Substitutions in a nanobody against a mycobacterial anti-sigma factor antagonist

The nanobody covers a patch of helices and adjoining loops on an anti-sigma factor antagonist from Mycobacteriaceae. On this surface, exposed methionine, leucine, phenylalanine and proline side chains lie among aspartates, glutamines and several small residues. All structures and binding effects described here are computed, and none has been measured.

Target sequence: MQQFTEREVDGVIVVAAMGAVDMLTAPQLQDVITAAAQRKPSGLIVDMTEVDFLGSAGMQVLMASRNKLDPQTRFAVVADGPATSRPLKITGIADYIEMFSALDVALTNFSS

Starting nanobody sequence: QVQLVESGGGVVQPGRSLRLSCAASGFTLSDYDTGWYRQAPGKQRELVAYIELILGIIRYADSVKGRFTISRDNSKNTMYLQMNSLKPEDTAVYYCARMNLEDPYYGYWGQGTQVTVSS

Folding the sequences together gives this model.
């Protein structure tokens, strides 16, 4: 089972993550996001519903991705739990990246 | 200069314990995410135990939960891995590591210390 997978929904690429995003795996997440971004999607969502640990390296990848993406690509994360949304809010990263509590909410929002 | 030096590895029988130490220099351990990783021959390097800086959350690999404990002694700038109830499957080179704030692609790693669990 791949820790980071991607799929496309109506021009939006969803990168689904699971498990621990730490210093060893965060570069792998960065690689998947970079490859997805090169396809110039209308949106890119990192779905962290199945992430049980988000370390500082993972948060750094999210900010770097937000800062490097084409302005025409809308970027958001799905995070709702103590392992993901809480560290993002405490660090202040949530002030710079759109966050949704569930993937279906994010996809509906991206289509409106 | 950032440096991480592991020690405490050795050859032990199954069911025994070891304590690994990671002496850090050039930085303060408590300012960074840090952790222990291991690599068995022919396998990919894997997480053993990791401490997230901001909330202090500790993540253990499922295979070591209840047997291994990660800790830090900030006065000695040293991180530890207490390994109890060792199994042959724990045989690996163990590395301590620190994230790189400037480049997440290139973390800081120690040289590794060998742990061998054999009957």
């Amino acid at each position: 089972m791949q820790q980071f997978t991607e799929r496309e929904v109506d021009g939006v690429i969803v990168v689904a993550a699971m498990g621990a995003v730490d210093m060893l795996t965060a570069p792998q997440l960065q690689d998947v996001i970079t490859a997805a971004a090169q396809r110039k999607p209308s949106g890119l969502i990192v779905d962290m519903t199945e992430v049980d640990f988000l370390g500082s390296a993972g948060m750094q990848v999210l900010m770097a991705s937000r800062n490097k993406l084409d302005p025409q690509t809308r970027f958001a994360v799905v995070a709702d739990g103590p392992a993901t949304s809480r560290p993002l809010k405490i660090t202040g990263i949530a002030d710079y990246i759109e966050m949704f509590s569930a993937l279906d909410v994010a996809l509906t929002n991206f289509s409106s | 200069q950032v440096q991480l030096v592991e020690s405490g590895g050795g050859v032990v029988q199954p069911g025994r314990s070891l304590r690994l130490s990671c002496a850090a220099s050039g930085f303060t351990l408590s300012d960074y995410d840090t952790g222990w990783y291991r690599q068995a021959p022919g396998k990919q390097r894997e997480l053993v135990a990791y401490i997230e800086l901001i909330l202090g959350i500790i993540r253990y690999a499922d295979s070591v939960k209840g047997r291994f404990t990660i800790s830090r002694d900030n006065s000695k700038n040293t991180m530890y891995l207490q390994m109890n109830s060792l199994k042959p499957e724990d045989t690996a080179v163990y590395y301590c590591a620190r994230m790189n704030l400037e480049d997440p692609y290139y973390g800081y790693w120690g040289q590794g210390t060998q742990v061998t669990v054999s009957s």

Numbering runs sequentially along each chain and follows no antibody scheme. In the starting model, the binder's framework residues Y37 and W109 cover target M23 and L24, while D33 in CDR1 meets target S56. CDR2 lies over target F53 and reaches P87, I90 and T91, and CDR3 extends toward target P27, D31 and Q60. Each mutant is made from the current lead, initially this starting design, and compared with it.

The interaction made by the E52→D mutant is predicted to lose much of its strength against the current lead. In CDR2, E52 rests against target F53, whereas the aspartate mutant cannot be placed reliably on the target. The charge is unchanged, so the shorter reach may be responsible, although there are no dependable new contacts to confirm this.

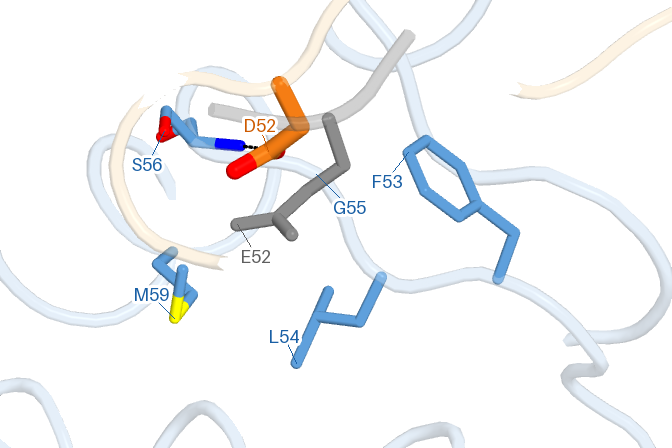
The E52→D site near target F53, G55 and S56, with the old side chain in gray, the new one in orange and target residues in blue. Dashes in these pictures mark polar contacts in a single prediction; the discussion ignores those that don't recur across predictions.

With Y50→V, predicted binding stays about level, and the current lead is kept. The CDR2 tyrosine lies against target D22, M23 and F53, while valine finds no lasting partner. Binder Y37 loses its hydrogen bond to target D22, and binder D33 loses part of its contact with target S56. New contacts may compensate, as binder R45 reaches target L24 and binder E52 hydrogen-bonds to the backbone of target S56.

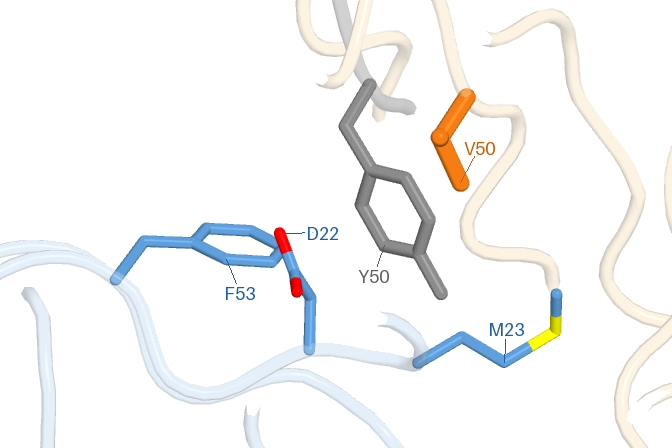
Y50→V beside target D22, M23 and F53.

For the E102→Y mutant, modelled binding probably persists unchanged, and the substitution is not retained. Either side chain at this CDR3 position only grazes target Q60, which may be why exchanging a charge for an aromatic ring matters so little.

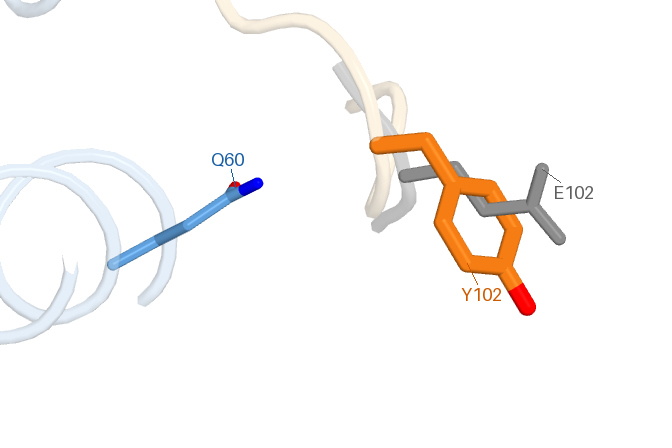
E102→Y beside target Q60.

Against the current lead, L55→N is predicted to lose heavily on binding. The CDR2 leucine sits against target P87 and I90, and the mutant yields no trustworthy bound arrangement. A polar amide is plausibly a poor partner for these nonpolar side chains, which cannot replace the hydrogen bonds it makes with water.

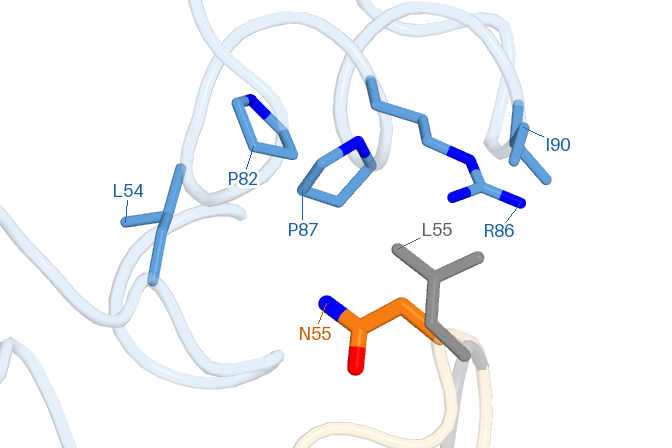
L55→N laid onto the earlier design's pose, near target P82, P87 and I90.

With Y105→H present, the binder's hold on the target is expected to tighten, and this mutant becomes the current lead. The CDR3 tyrosine contacts target P27 and hydrogen-bonds to target D31. Histidine preserves these interactions and adds a hydrogen bond to target Q30, while the neighbouring binder P104 settles against P27. The smaller ring, whose nitrogens can donate or accept hydrogen bonds, appears to fit this partly polar helix better.

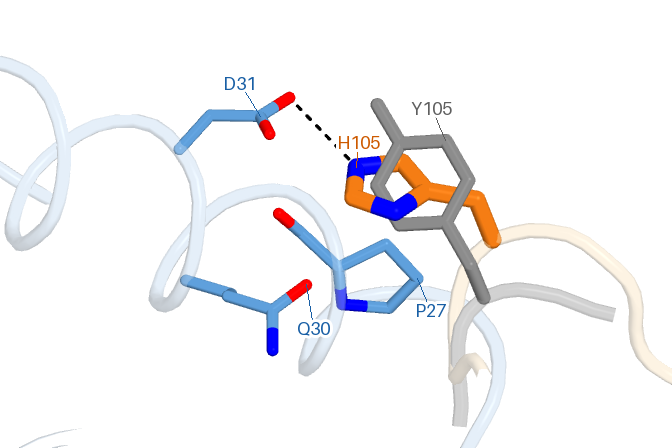
Y105→H beside target P27, Q30 and D31.

The modelled interaction of the I57→T mutant gains strength over the current lead, so T57 is carried forward with H105. Both isoleucine and threonine at this CDR2 position lean on target F53, and the only other change is the loss of a hydrogen bond that binder E52 makes to target S56 in the preceding model. Threonine keeps a branched shape with less nonpolar surface, but the contacts do not explain the gain.

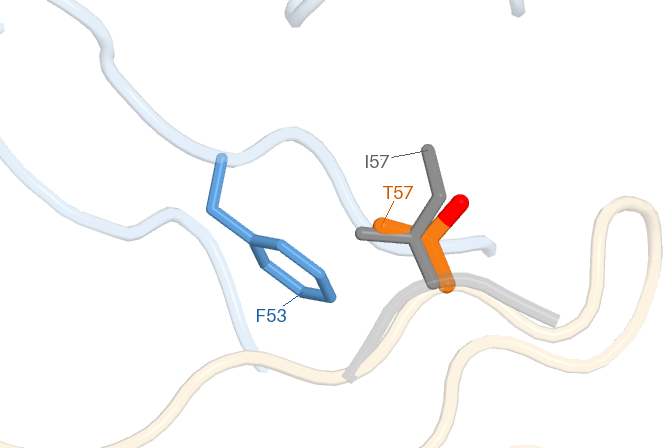
I57→T beside target F53.

With N100→R, predicted binding goes down sharply. The CDR3 asparagine only skims target Q60, and arginine makes no persistent contact. The backbone of adjacent binder L101 also loses its hydrogen bond to Q60. Because N100 offers so little direct contact, the long, charged replacement may act by disturbing the shape of the loop.

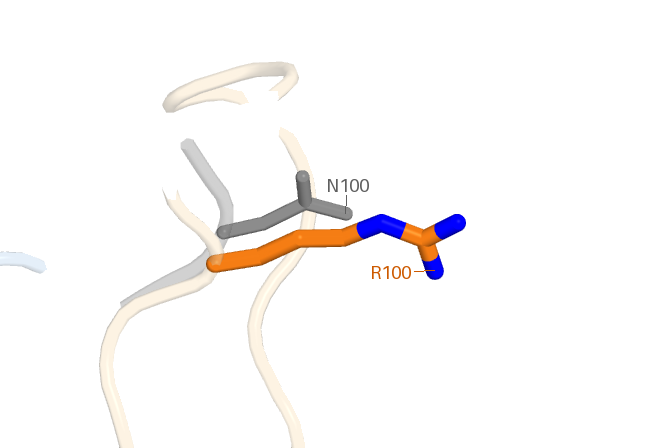
The N100→R site, with no target residue close enough to be drawn.

For the H105→M mutant, computed binding deteriorates greatly. Methionine still meets target P27 but cannot reproduce the histidine's hydrogen bond to target D31, and binder P104 loses its contact with P27. Nonpolar contact alone seems insufficient beside this carboxylate, and H105 stays.

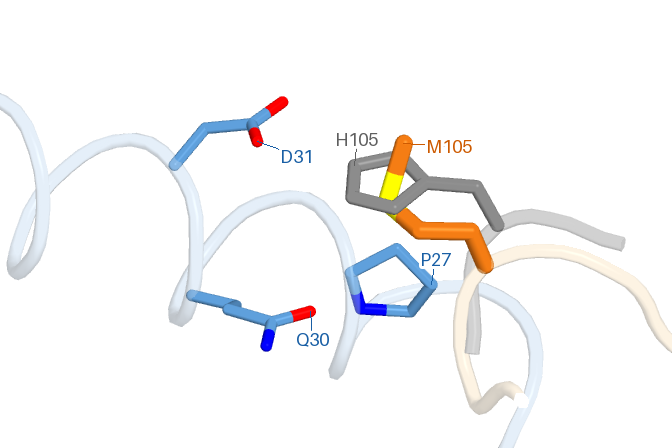
H105→M beside target P27, Q30 and D31.

Against the current lead, Y50→A/L101→W likely ties on predicted binding, and neither substitution is kept. Alanine gives up the tyrosine's contacts with target D22, M23 and F53, including a hydrogen bond to the M23 backbone. In CDR3, tryptophan retains the backbone hydrogen bond to target Q60 and also lies against that residue. The surrounding contacts rearrange much as they do with valine at position 50, and binder R59 gains a salt bridge to target D22. Gains and losses may cancel, but the separate effects are unresolved.

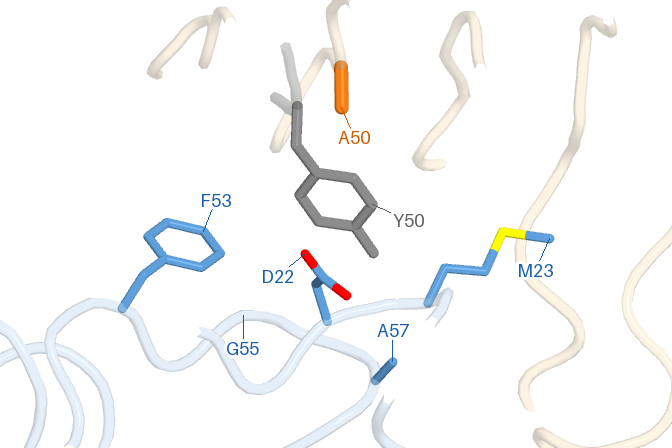
Y50→A near target D22, M23 and F53.

Provided L53→V/M99→A is present, the binder's hold is predicted to tighten, and both substitutions join the current lead. In CDR2, L53 has only marginal contact with target S56, and valine has none that lasts. In CDR3, M99 presses against target S56 and A57, whereas alanine just brushes them and M23. Binder D33 now reaches target G55 and binder I54 reaches target P87 and I90, although the backbone hydrogen bond from binder L101 to target Q60 disappears. Smaller side chains may let their neighbours seat more closely, but this mutant cannot assign the gain to either substitution.

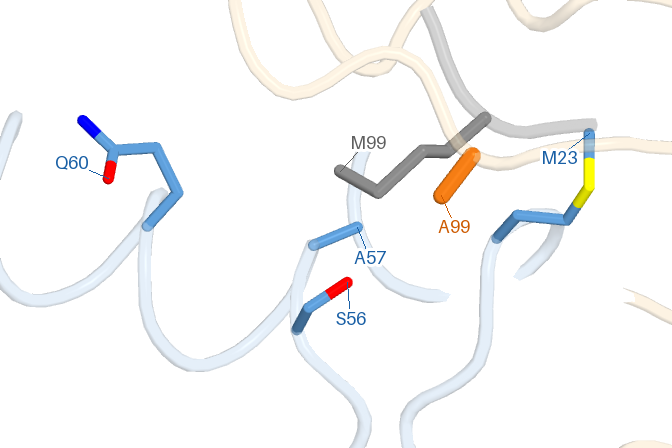
M99→A near target M23, S56, A57 and Q60.

The interaction made by the Y50→D mutant roughly keeps the predicted strength of the current lead, which stays in place. Aspartate forfeits the ring's contacts and sits near the like charge of target D22, while binder Y37 lets go of D22. A new salt bridge from binder R59 to D22, and contact between binder L101 and target Q60, may offset these costs.

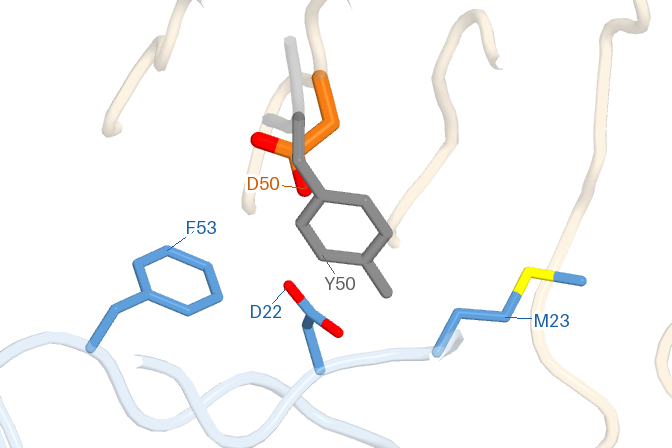
Y50→D beside target D22, M23 and F53.

With D33→Q/I54→Q, predicted binding falls steeply. D33 fits against target G55 and S56 and hydrogen-bonds to both the backbone and side chain of S56, while glutamine makes only glancing contact with S56 and A57. I54 covers target P87, I90 and T91, while its replacement scarcely reaches T91. Binder E52 takes up hydrogen bonding to S56, but binder T57 and R59 lose contact with target F53 and A20, respectively. The loss could stem from the polar site, the nonpolar patch or both.

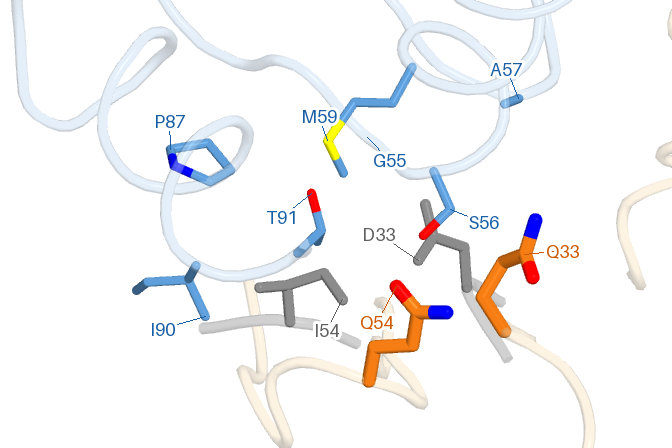
D33→Q/I54→Q near target G55, S56, P87, I90 and T91.

For the P104→I/G107→F mutant, modelled binding deteriorates. Both CDR3 positions gain bulk: isoleucine keeps the proline's contacts with target P27 and Q30 and trades V61 for A57 and Q60, while phenylalanine covers target M23 and L24 where glycine hardly meets M23. However, binder H105 loses its hydrogen bond to Q30, and binder W109 parts from M23. The larger residues may displace useful neighbours, or the loop may depend on the distinctive backbone geometry of proline and glycine.

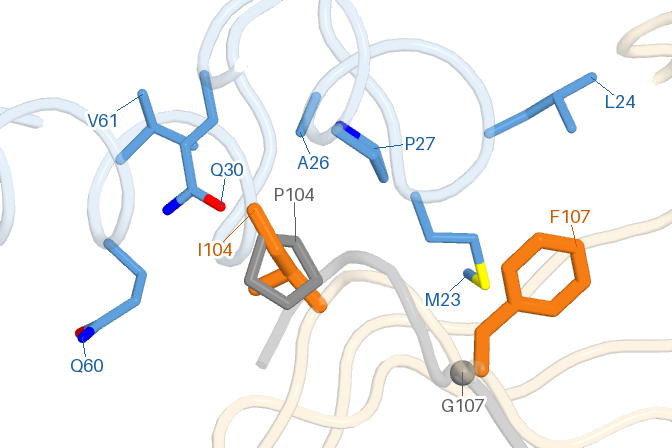
P104→I/G107→F near target M23, L24, P27, Q30, Q60 and V61.

Against the current lead, H105→N is expected to lose on binding. Asparagine stays against target P27 but lacks the histidine's hydrogen bonds to target Q30 and D31, and binder P104 loses touch with Q30. Polarity alone seems insufficient, perhaps because the amide lacks the reach or orientation of the ring.

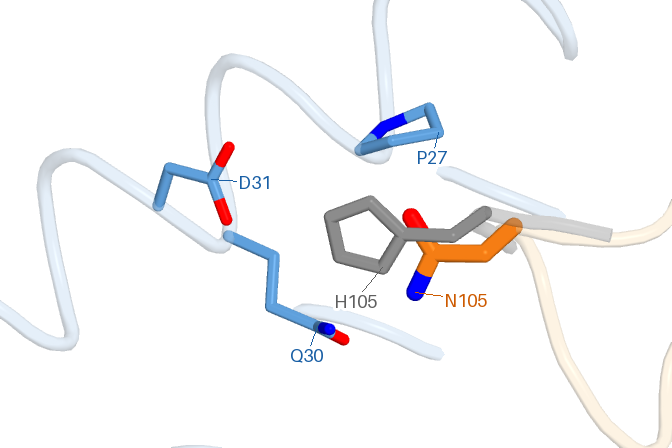
H105→N beside target P27, Q30 and D31.

With D33→S present, the binder's hold is predicted to loosen greatly. Serine only grazes target S56, giving up the aspartate's hydrogen bonds there and its contact with target G55. Binder Y37 and Y50 also disengage from target D22. Binder E52 again bonds to S56 without rescuing the result. This single substitution isolates the value of D33 and, consistent with the glutamine mutant, suggests a need for a short carboxylate here.

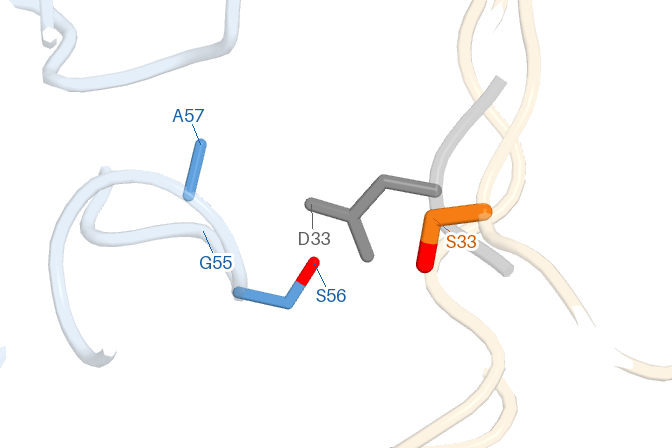
D33→S beside target G55, S56 and A57.

The computed interaction of the A99→M/H105→Y mutant loses strength against the current lead. Both substitutions restore starting residues. Methionine again presses on target S56 and A57, and binder L101 regains its backbone hydrogen bond to target Q60, but binder D33, I54 and L101 lose contact with target G55, P87 and S56, respectively. Tyrosine here hydrogen-bonds to both target Q30 and D31, so the Q30 bond alone is unlikely to explain histidine's earlier advantage. Crowding by methionine is plausible, though not isolated.

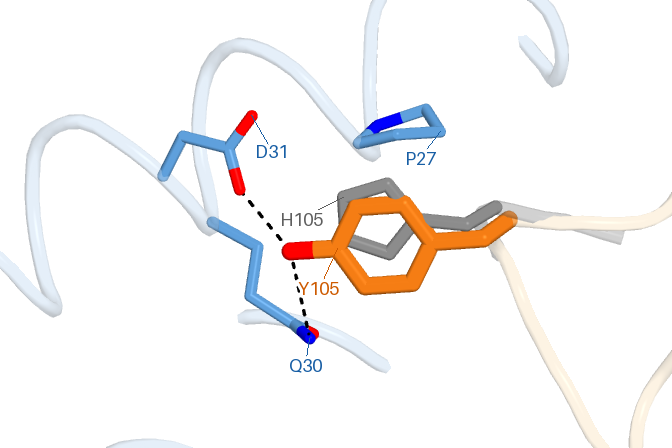
H105→Y beside target P27, Q30 and D31.

With R59→L/A99→M, predicted binding goes down. In CDR2, leucine keeps the arginine's contact with target F53 but loses target A20 and the salt bridge to target D52. Methionine makes fuller contact than alanine with target M23, S56 and A57, yet binder D33 and I54 again withdraw from target G55 and P87. This recurrence supports the crowding interpretation, although the missing salt bridge could also account for the decline.

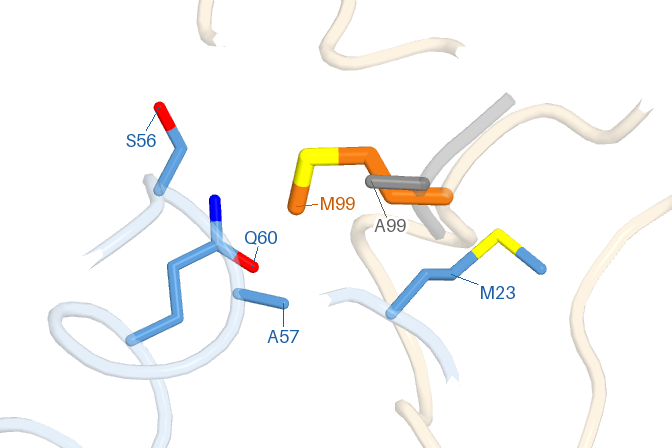
A99→M near target M23, S56, A57 and Q60.

For the I58→V mutant, predicted binding remains essentially unchanged, and I58 is retained. Either residue at this CDR2 position has only slight contact with target F53, so removing a methyl group probably costs the interface little.

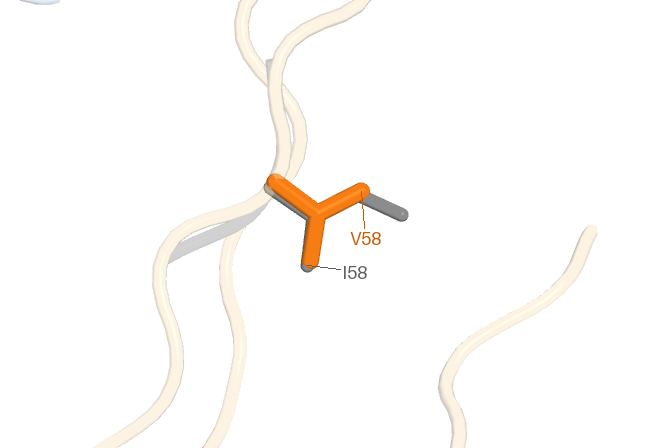
The I58→V site, with no target residue near enough to be drawn.

Against the current lead, L101→V likely ties on modelled binding and is not adopted. Valine preserves the CDR3 leucine's contact with target S56 and adds target Q60, with no evident benefit. The position appears to accept nonpolar side chains of different sizes.

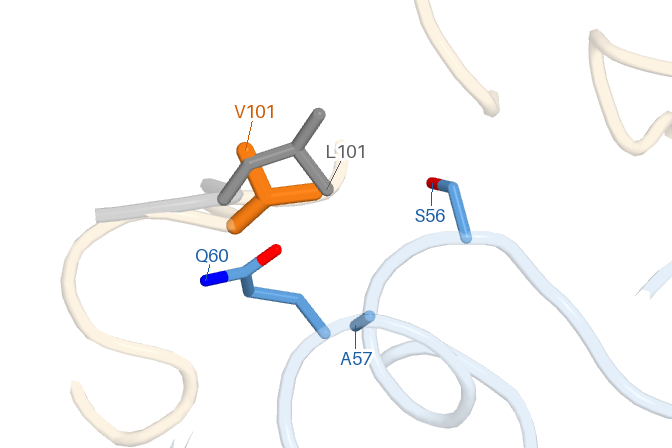
L101→V beside target S56, A57 and Q60.

The best design overall carries L53→V/I57→T/M99→A/Y105→H. It is predicted to bind far better than the starting nanobody, and its interface is modelled with confidence.

Final nanobody sequence: QVQLVESGGGVVQPGRSLRLSCAASGFTLSDYDTGWYRQAPGKQRELVAYIEVILGTIRYADSVKGRFTISRDNSKNTMYLQMNSLKPEDTAVYYCARANLEDPHYGYWGQGTQVTVSS

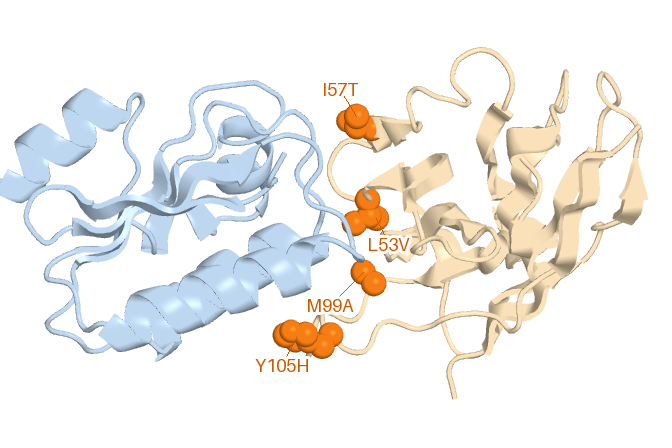
The whole final complex, with the target in pale blue, the binder in pale orange and the side chains of L53→V/I57→T/M99→A/Y105→H as orange spheres.

The predictions favor a binder that combines well-placed polar groups with cover for the target's nonpolar patches. The clearest preferences are aspartate at binder position 33 for hydrogen bonding to target S56, glutamate over aspartate at 52 beside target F53, and histidine at 105 facing target P27, Q30 and D31. Nonpolar residues at 54 and 55 appear to suit the region around target P87 and I90, although I54 is changed only in a pair and L55 makes no steady contact in the final model. Threonine is favored over isoleucine at 57, and the smaller V53 and A99 are favored together. Binder Y37, R45, A97 and W109 cover the target's M23 and L24 patch but are untested, while the support for keeping binder R59 opposite target D52, and P104 and G107 in CDR3, comes from paired substitutions.

Binder positions 50, 58, 101 and 102 tolerate the replacements tried, even where the original residue makes extensive contact. The predictions disfavor replacing D33, shortening E52, putting asparagine at 55 or arginine at 100, giving up the hydrogen-bonding ring at 105, and the tested combinations that add bulk at 99, 104 and 107.